# Refining a minibinder against a Streptomyces RNase A-like domain

A lone tyrosine stands on one of the strands of this binding site, in the company of several valines, while lysines and arginines lend positive charge to the surface around them. The target is an RNase A-like domain-containing protein from an unclassified Streptomyces, and the sequence shown may be just one domain of it. The binder is a helical miniprotein of 78 residues.

Target sequence: MPGFGPQVSIAGGGSASLDDLGLHIKGDGEPNAWPRSKRKGAQRPKYRGDLAGDEGQKGAHTIERHVEKTDRDLRGRLRSDKKISGSSSFINEQSVQDLTDRAIIQKQHDVRRWLENTSSGQKVIKVDFGDEVTGRSISREDFIRGTGPHDVHQVQLVLRRDPDIPSGFRIHTSYPVA

Starting binder: DDALLEFRMEAHPENAPLIKRQVPIFDALGLSDDEAEQEFMQIVYDQAEGEEDADPERVQGLAETAILYRRYLRRLRA

A model of the two together, with the target as the first chain:
């Protein structure tokens, strides 16, 4: 059964063509996670994450706040800001980029819908990595009781719309969450 | 825990009306606590005036406060 032809020609029903989603199989097997631009003459944007290059630009702070933080660093944040519910850290810089990229790819359809179907400047997404430890966290409750940190298994990202970036967005922050 | 809810509400005193408005809507939509938390964070981000107005960890703290309030209301109905 050809999986593409008849569904491509039928409107409605929640079906989307691989071309509309920007997903296709290249000869080298690399997926294109982003939809084809509908703007006439535009090239198809690709997501290319670079948290280290983004750091400090337009307020991006993943690395400063969430990479290789000690227990003392995590508790210090909770002590100084009663509005936060927890403080967390990825293990190292290699893992933060890998996990962030995987989270974006897993949620690519939600990200595309946000970019194309809304005018909102920011989008929050959260990805559950199952049994994989994404980092460690000290909750407000942990801080009060003097317990933690504990391993966590999810990553939350805050994306900001940015027309100057080929993908149409930048990663404002990425952090592990419970 | 009602003491934790009180601490968290006092950390975000200006947001009590938003929490009280949105929590019943989440119930009507049948959202899980995780879905409601994510939707609340998104609502806060959508209402932010500029890109700099919403500190992500503070928005997380506010959203978790909304979930504590939702759980409190469910305990009152039990």
């Amino acid at each position: 059964m050809p999986g593409f032809g008849p569904q491509v020609s039928i409107a409605g029903g929640g079906s989307a063509s691989l071309d509309d989603l920007g997903l296709h199989i290249k000869g080298d097997g690399e997926p294109n996670a982003w939809p084809r631009s509908k703007r006439k003459g535009a090239q198809r944007p690709k997501y290319r994450g670079d948290l280290a290059g983004d750091e400090g630009q337009k307020g991006a702070h993943t690395i400063e706040r969430h990479v290789e933080k000690t227990d003392r660093d995590l508790r210090g944040r909770l002590r100084s800001d009663k509005k936060i519910s927890g403080s967390s850290s990825f293990i190292n810089e290699q893992s933060v980029q890998d996990l962030t990229d995987r989270a974006i790819i897993q949620k690519q359809h939600d990200v595309r819908r946000w970019l194309e179907n809304t005018s909102s400047g920011q989008k929050v997404i959260k990805v559950d990595f199952g049994d994989e430890v994404t980092g460690r966290s000290i909750s407000r409750e942990d801080f009060i009781r003097g317990t933690g940190p504990h391993d966590v298994h999810q990553v939350q990202l805050v994306l900001r719309r940015d027309p100057d970036i080929p993908s149409g967005f930048r990663i404002h922050t990425s952090y592990p969450v419970a | 825990d009602d003491a934790l809810l009180e601490f968290r509400m006092e950390a975000h005193p200006e947001n009590a009306p938003l929490i009280k408005r949105q929590v019943p809507i989440f119930d009507a939509l049948g959202l899980s606590d995780d879905e409601a938390e994510q939707e609340f964070m998104q609502i806060v981000y959508d209402q932010a005036e500029g890109e700099e107005d919403a500190d992500p960890e503070r928005v997380q703290g506010l959203a978790e406060t909304a979930i504590l309030y939702r759980r409190y209301l469910r305990r009152l109905r039990a």

Every structure and outcome here is computed rather than measured, so any effect on binding, however believable, remains a prediction. Each trial applies one or more substitutions to the running best and compares the variant with it.

At the outset, the binder's first helix lies against target Lys82, Lys83, Ser85, Arg140 and Glu141. Its third helix covers the strands bearing target Val124 and Val158, and its fourth reaches target Arg65, Arg77 and that tyrosine, Tyr175.

## Trial 1: Arg58Gln

Arg58Gln, in the binder's fourth helix, ranks higher. The arginine forms a salt bridge with target Asp81 and rests against both it and Lys83. Glutamine keeps the packing and replaces the bridge with a hydrogen bond. A neutral amide probably suits this mixed patch because it can engage the aspartate without bringing positive charge up to the lysine. The variant becomes the running best.

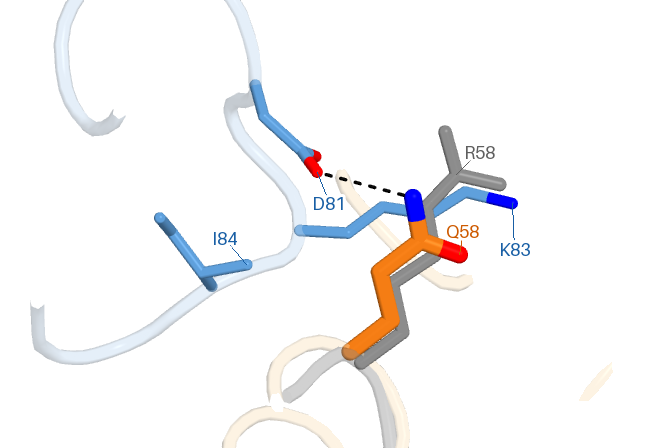
Arg58Gln beside target Asp81, Lys83 and Ile84, with the old side chain in gray, the new one in orange and target residues in blue. Dashes in these pictures mark polar contacts in a single prediction; the text goes by what most predictions agree on, which may be fewer bonds.

## Trial 2: Arg8Met

With Arg8Met in the first helix, the design ranks higher. Both side chains lie against target Ser85, but their neighbours adjust: binder Leu4 moves from target Glu141 to Arg140, binder Ala11 adds packing on Lys83, and binder Gln60 settles against Tyr175. Methionine is long and flexible like arginine but uncharged, which may be more comfortable near the target's basic residues. Met8 is carried forward.

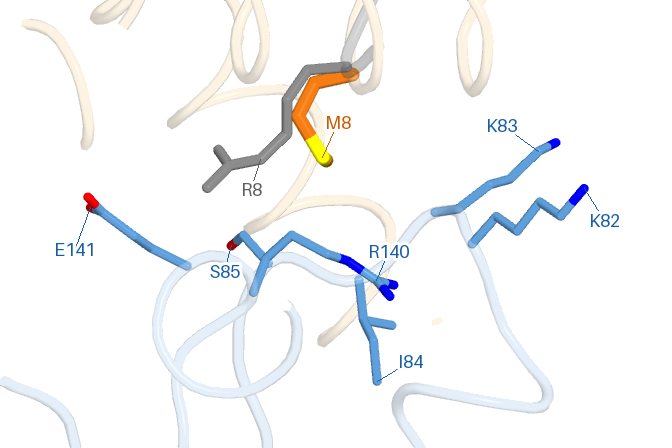
Arg8Met with target Lys82 through Ser85, Arg140 and Glu141.

## Trial 3: Glu57Lys

Glu57Lys, in the fourth helix, ranks far lower. The glutamate forms salt bridges with target Arg65 and Arg77 and touches His66 and Ile84. With lysine, no reliable bound arrangement emerges. The likely cause is that charge reversal turns attraction to the arginines into repulsion, so Glu57 stays.

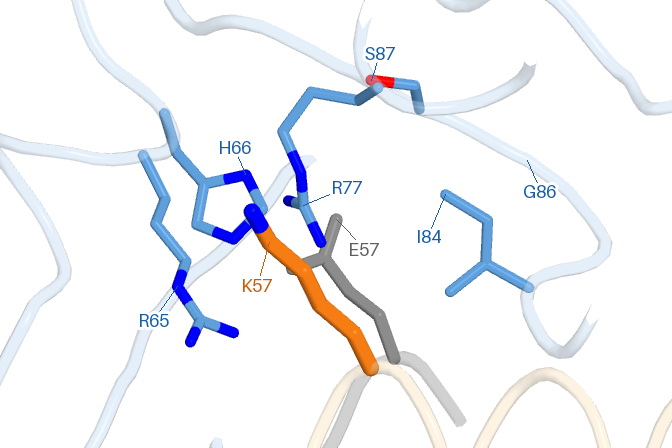
Glu57Lys laid onto the earlier design's pose, near target Arg65, His66, Arg77 and Ile84.

## Trial 4: Glu39Leu

Glu39Leu leaves the ranking essentially unchanged. This third-helix glutamate only grazes target Val8, and leucine finds no lasting partner. A hydrophobic side chain presumably offers little when it has nothing to bury against. The running best stands.

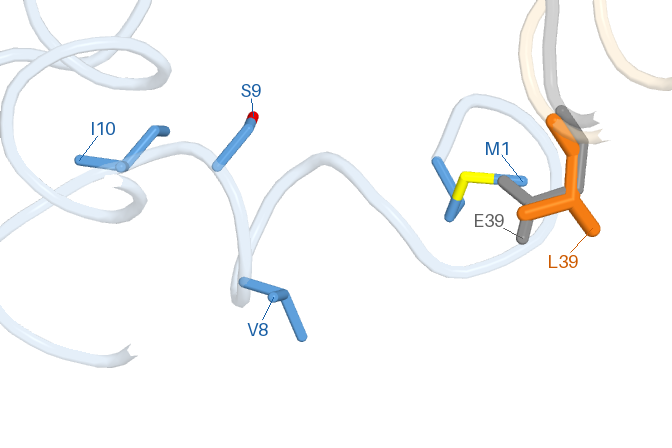
Glu39Leu and target Met1, Val8, Ser9 and Ile10.

## Trial 5: Leu31Ile, Glu51Trp and Pro56Arg

Together, Leu31Ile, Glu51Trp and Pro56Arg rank far lower. Binder loop positions 31 and 51 have no stable hold on the target before or after. Pro56, at the start of the fourth helix, nestles against target His61, Val158, His172 and Thr173, and arginine keeps none of this. The binder shifts, also losing contacts that include the salt bridge from its Asp53 to target Arg160.

Putting a long, charged side chain in a compact proline's place is the most plausible culprit, although the trial does not isolate it. All three substitutions are dropped.

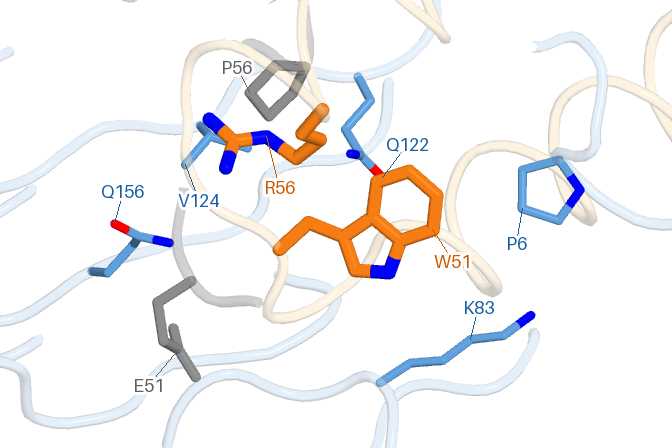
Pro56Arg and Glu51Trp, with the old binder laid onto the new pose, and target Pro6, Lys83, Gln122, Val124 and Gln156.

## Trial 6: Met41Gln, Gln60His and Glu64Tyr

The combination of Met41Gln, Gln60His and Glu64Tyr ranks higher. In the third helix, Gln41 keeps methionine's packing on target Val124 and turns a simple contact with Gln156 into a hydrogen bond. In the fourth, His60 preserves glutamine's hydrogen bonds to target Gln156 and Tyr175, along with its packing on the tyrosine. Tyr64 lies against target Ser85 but gives up glutamate's hydrogen bond.

Elsewhere, binder Glu37 gains a salt bridge to target Lys126 and the backbone of binder Glu52 bonds to Arg160, while a few contacts fade, including that of binder Met8 with Ser85. Better polar pairing around target Gln156 may help, but no single substitution can take the credit. All three enter the running best.

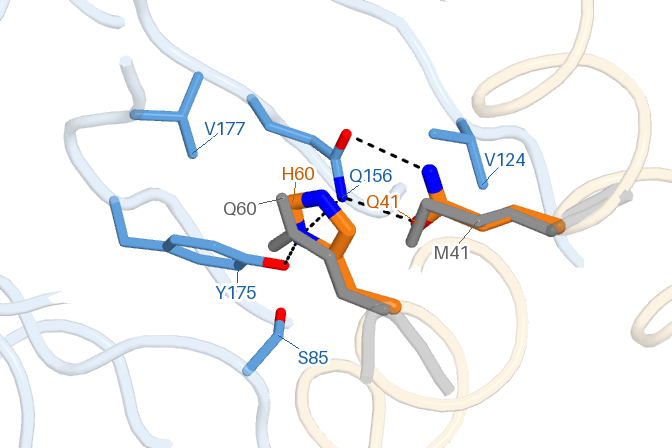
Gln60His and Met41Gln among target Ser85, Val124, Gln156, Tyr175 and Val177.

## Trial 7: Ala11Leu, Asp46Ser and Glu52Lys

A variant carrying Ala11Leu, Asp46Ser and Glu52Lys ranks lower. Leu11 touches target Lys82 and Lys83 as alanine does, but neighbouring binder His12 loses its hydrogen bond to the Lys83 backbone. The shorter Ser46 drops aspartate's bond to target Ser120, and binder Tyr45 slips off Val158. Lys52 retains the backbone bond to target Arg160 while placing a like charge nearby. Crowding, lost hydrogen bonds and repulsion could each contribute, and the set is discarded.

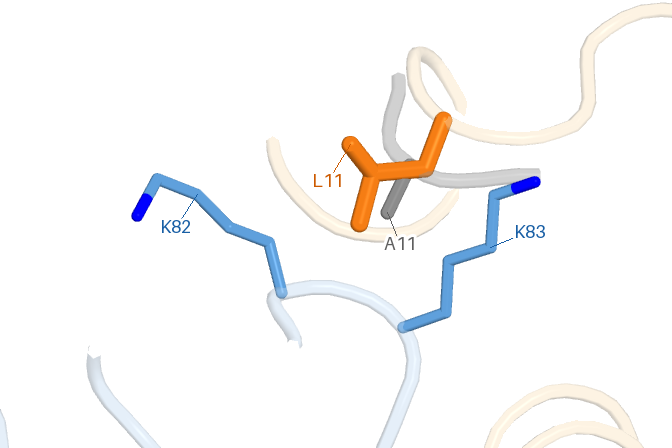
Ala11Leu next to target Lys82 and Lys83.

## Trial 8: Glu37Val

Glu37Val, in the third helix, ranks about level with the running best. Valine cannot keep the salt bridge to target Lys126, though binder Gln38 now leans on that lysine in place of bonding to the Val124 backbone. The bridge appears dispensable, as solvent-exposed ion pairs often are. With no gain, Glu37 remains.

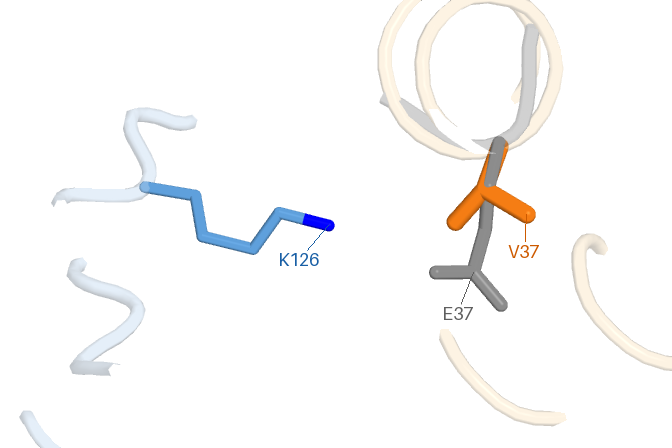
Glu37Val and target Lys126.

## Trial 9: Asp34Tyr, Glu37Leu and Tyr64His

The ranking holds steady with Asp34Tyr, Glu37Leu and Tyr64His. Both third-helix acids give up their salt bridges to target Lys126, which Tyr34 now packs against and Leu37 merely brushes. His64 stays on target Ser85 and adds a hydrogen bond, while binder Gln38 bonds to Lys126 and binder Glu14 pairs with Lys83. Gains may be offsetting losses, but Lys126 does not seem to require an acidic partner. None of the substitutions is kept.

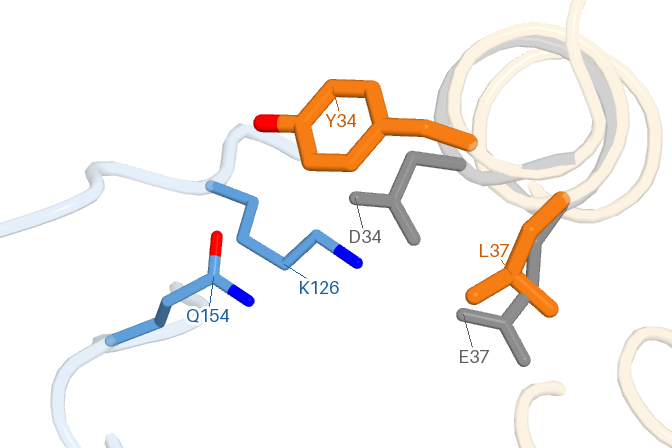
Asp34Tyr and Glu37Leu with target Lys126 and Gln154.

## Trial 10: Glu52Met, Leu62Met and Tyr64Phe

Glu52Met, Leu62Met and Tyr64Phe together make no appreciable difference. Met52 still bonds to target Arg160 through its backbone, an interaction that needs no particular side chain. In the fourth helix, Met62 loses only leucine's faint touch on target Lys83. Phe64 rests on Ser85 as tyrosine does, suggesting that the hydroxyl matters little. The running best is unchanged.

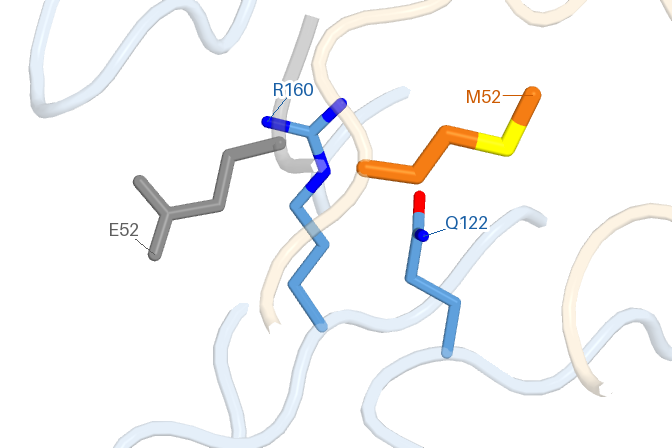
Glu52Met near target Gln122 and Arg160.

## Trial 11: Leu4Ala

Trimming the first helix with Leu4Ala yields a similar rank. Leucine touches target Arg140 and Glu141, whereas alanine reaches only the glutamate. Binder Met8 picks up contacts with Arg140 and Ser85, perhaps making up the difference. Leu4 is retained.

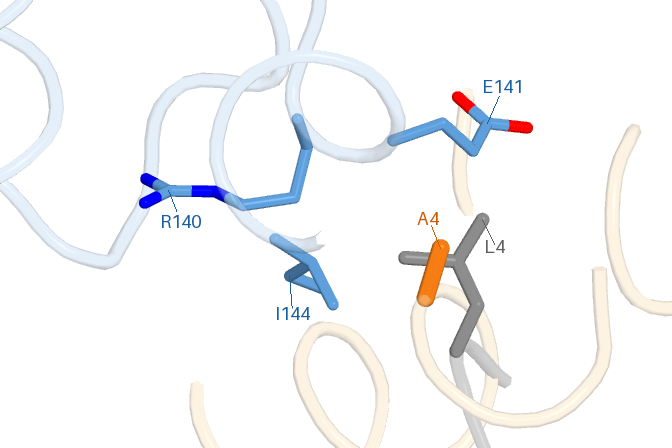
Leu4Ala beside target Arg140, Glu141 and Ile144.

## Trial 12: Glu37Ser, Tyr45Glu and Tyr64Phe

With Glu37Ser, Tyr45Glu and Tyr64Phe, the design ranks far lower. Tyr45, in the third helix, spreads over target Gln122, Val124 and Val158, while glutamate there only skims Gln156. Ser37 and Phe64 lose touch with target Lys126 and Ser85 respectively. The binder moves, breaking the bonds from its Gln38 and Gln42 to the backbone of target Val124 and Gln122.

Earlier variants tolerate both the loss of Glu37 and a phenylalanine at 64, so suspicion falls on Tyr45Glu: a carboxylate is a poor cover for valines. The variant is set aside.

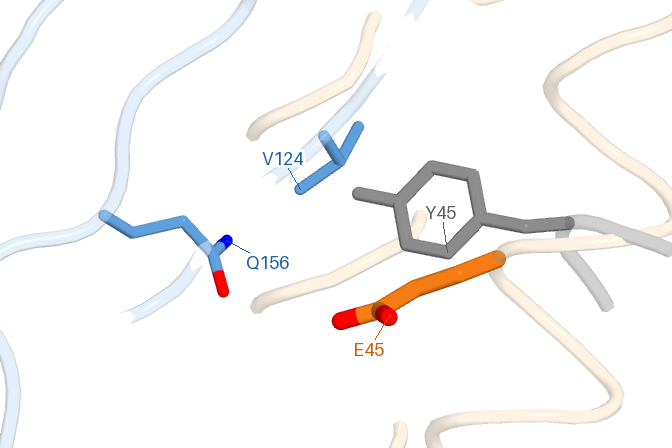
Tyr45Glu with target Val124 and Gln156, the old binder laid onto the new pose.

## Trial 13: Phe7Tyr

Phe7Tyr, in the first helix, ranks neither higher nor lower. Phenylalanine packs against target Lys82 and Arg140. Tyrosine keeps the arginine contact and adds a hydrogen bond to it, but lets go of the lysine. The exchange looks even, and Phe7 stays.

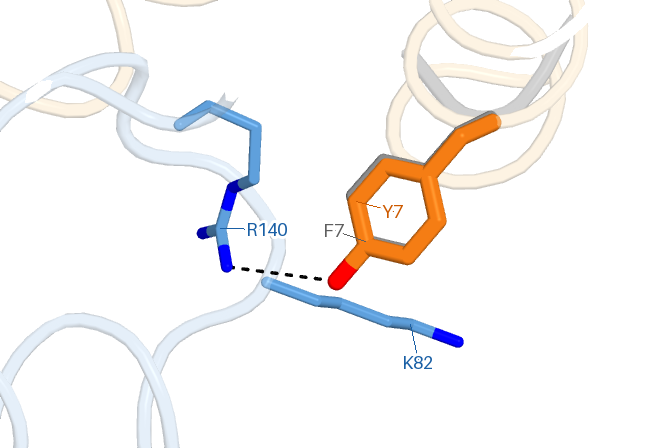
Phe7Tyr with target Lys82 and Arg140.

## Trial 14: Ala11Asp, Tyr45Leu and Glu57Val

Combining Ala11Asp, Tyr45Leu and Glu57Val gives a design that ranks far lower. No dependable complex is predicted, so only the old contacts can guide interpretation. Ala11 sits against target Lys82 and Lys83, and Tyr45 covers Val124 and Val158. Glu57 pairs with target Arg65 and Arg77, bonds to His66, and touches Ile84 and Tyr175.

Valine cannot supply those polar interactions, which fits the result with lysine in trial 3, but the other substitutions may share the blame. Nothing is carried forward.

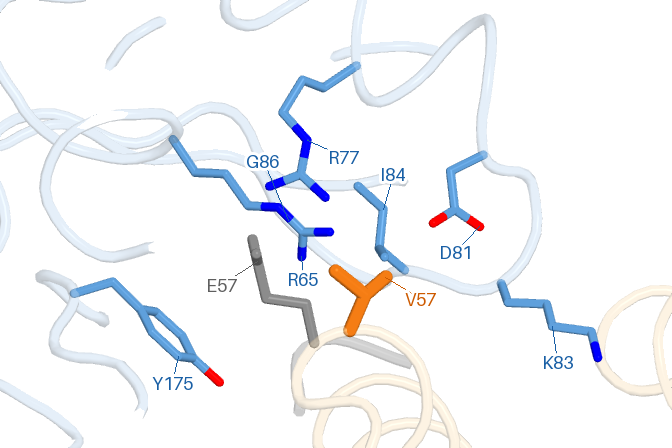
Glu57Val laid onto the earlier design's pose, among target residues including Arg65, Arg77, Ile84 and Tyr175.

## Trial 15: Glu52Gln

Glu52Gln ranks much the same as the running best. The binder shifts, and this loop residue trades its backbone bond to target Arg160 for glancing contact with Arg160 and Gln122. The contacts do not explain why the movement costs so little. Glu52 remains.

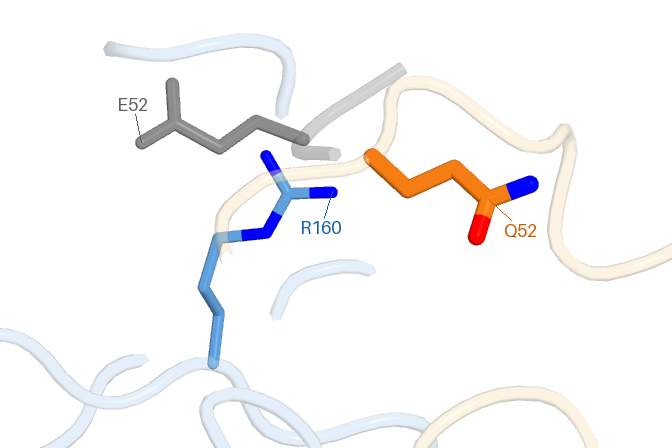
Glu52Gln and target Arg160.

## Trial 16: Gln38Val

Gln38Val, in the third helix, produces a comparable rank. Glutamine's hydrogen bond to the backbone of target Val124 gives way to packing on Val124 and Lys126, and binder Met8 and His60 add packing on Ser85 and Gln156 respectively. Nonpolar contact apparently compensates for the bond. The substitution is not adopted.

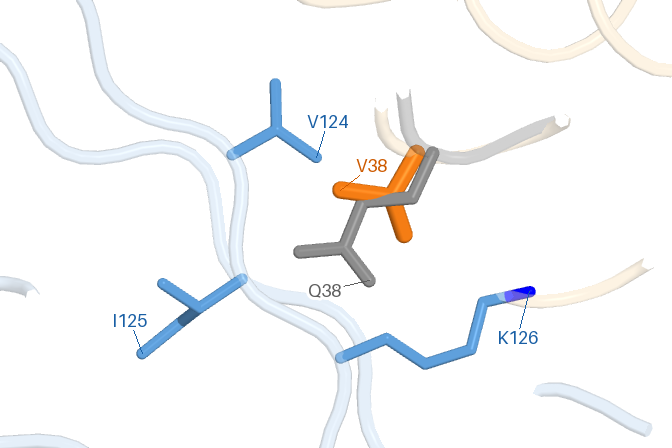
Gln38Val with target Val124, Ile125 and Lys126.

## The resulting design

The overall best is the variant from trial 6, carrying Arg8Met, Met41Gln, Arg58Gln, Gln60His and Glu64Tyr. It ranks far higher than the starting binder, and its interface is predicted with confidence.

Final binder: DDALLEFMMEAHPENAPLIKRQVPIFDALGLSDDEAEQEFQQIVYDQAEGEEDADPEQVHGLAYTAILYRRYLRRLRA

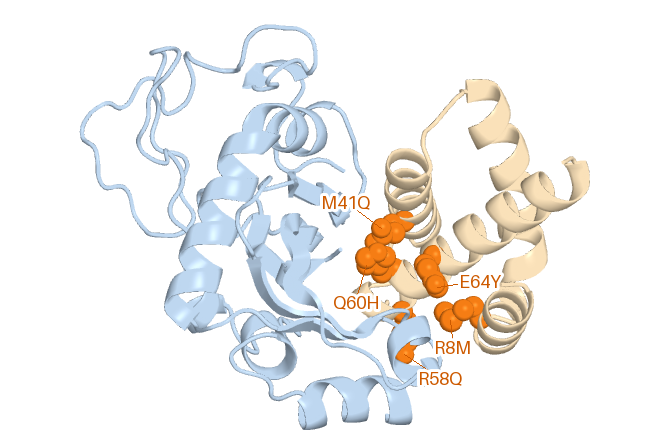
The whole final complex, with the target in pale blue, the binder in pale orange and side chains that differ from the start as orange spheres.

## What this target wants from a binder

The predictions favor an acid at binder position 57, facing target Arg65 and Arg77. They also point to a compact proline at 56 and a broad aromatic ring at 45 over target Val124 and Val158, though those positions change only alongside others. Neutral side chains are preferred to arginine at 8 and 58, with glutamine at 58 still bonding to target Asp81.

Around target Gln156 and Tyr175, the favored design has hydrogen-bonding Gln41 and His60, which arrive together with a ring at 64 against Ser85. It also keeps a small Ala11, an Asp46 that reaches target Ser120, and bonds from His12 and Gln42 to the target's backbone.

Binder positions 4, 7, 37, 38, 39 and 52 accept the single substitutions tried without benefit. The clearest thing to avoid is positive charge at 57, and the combined trials also caution against an arginine at 56 or an acid at 45.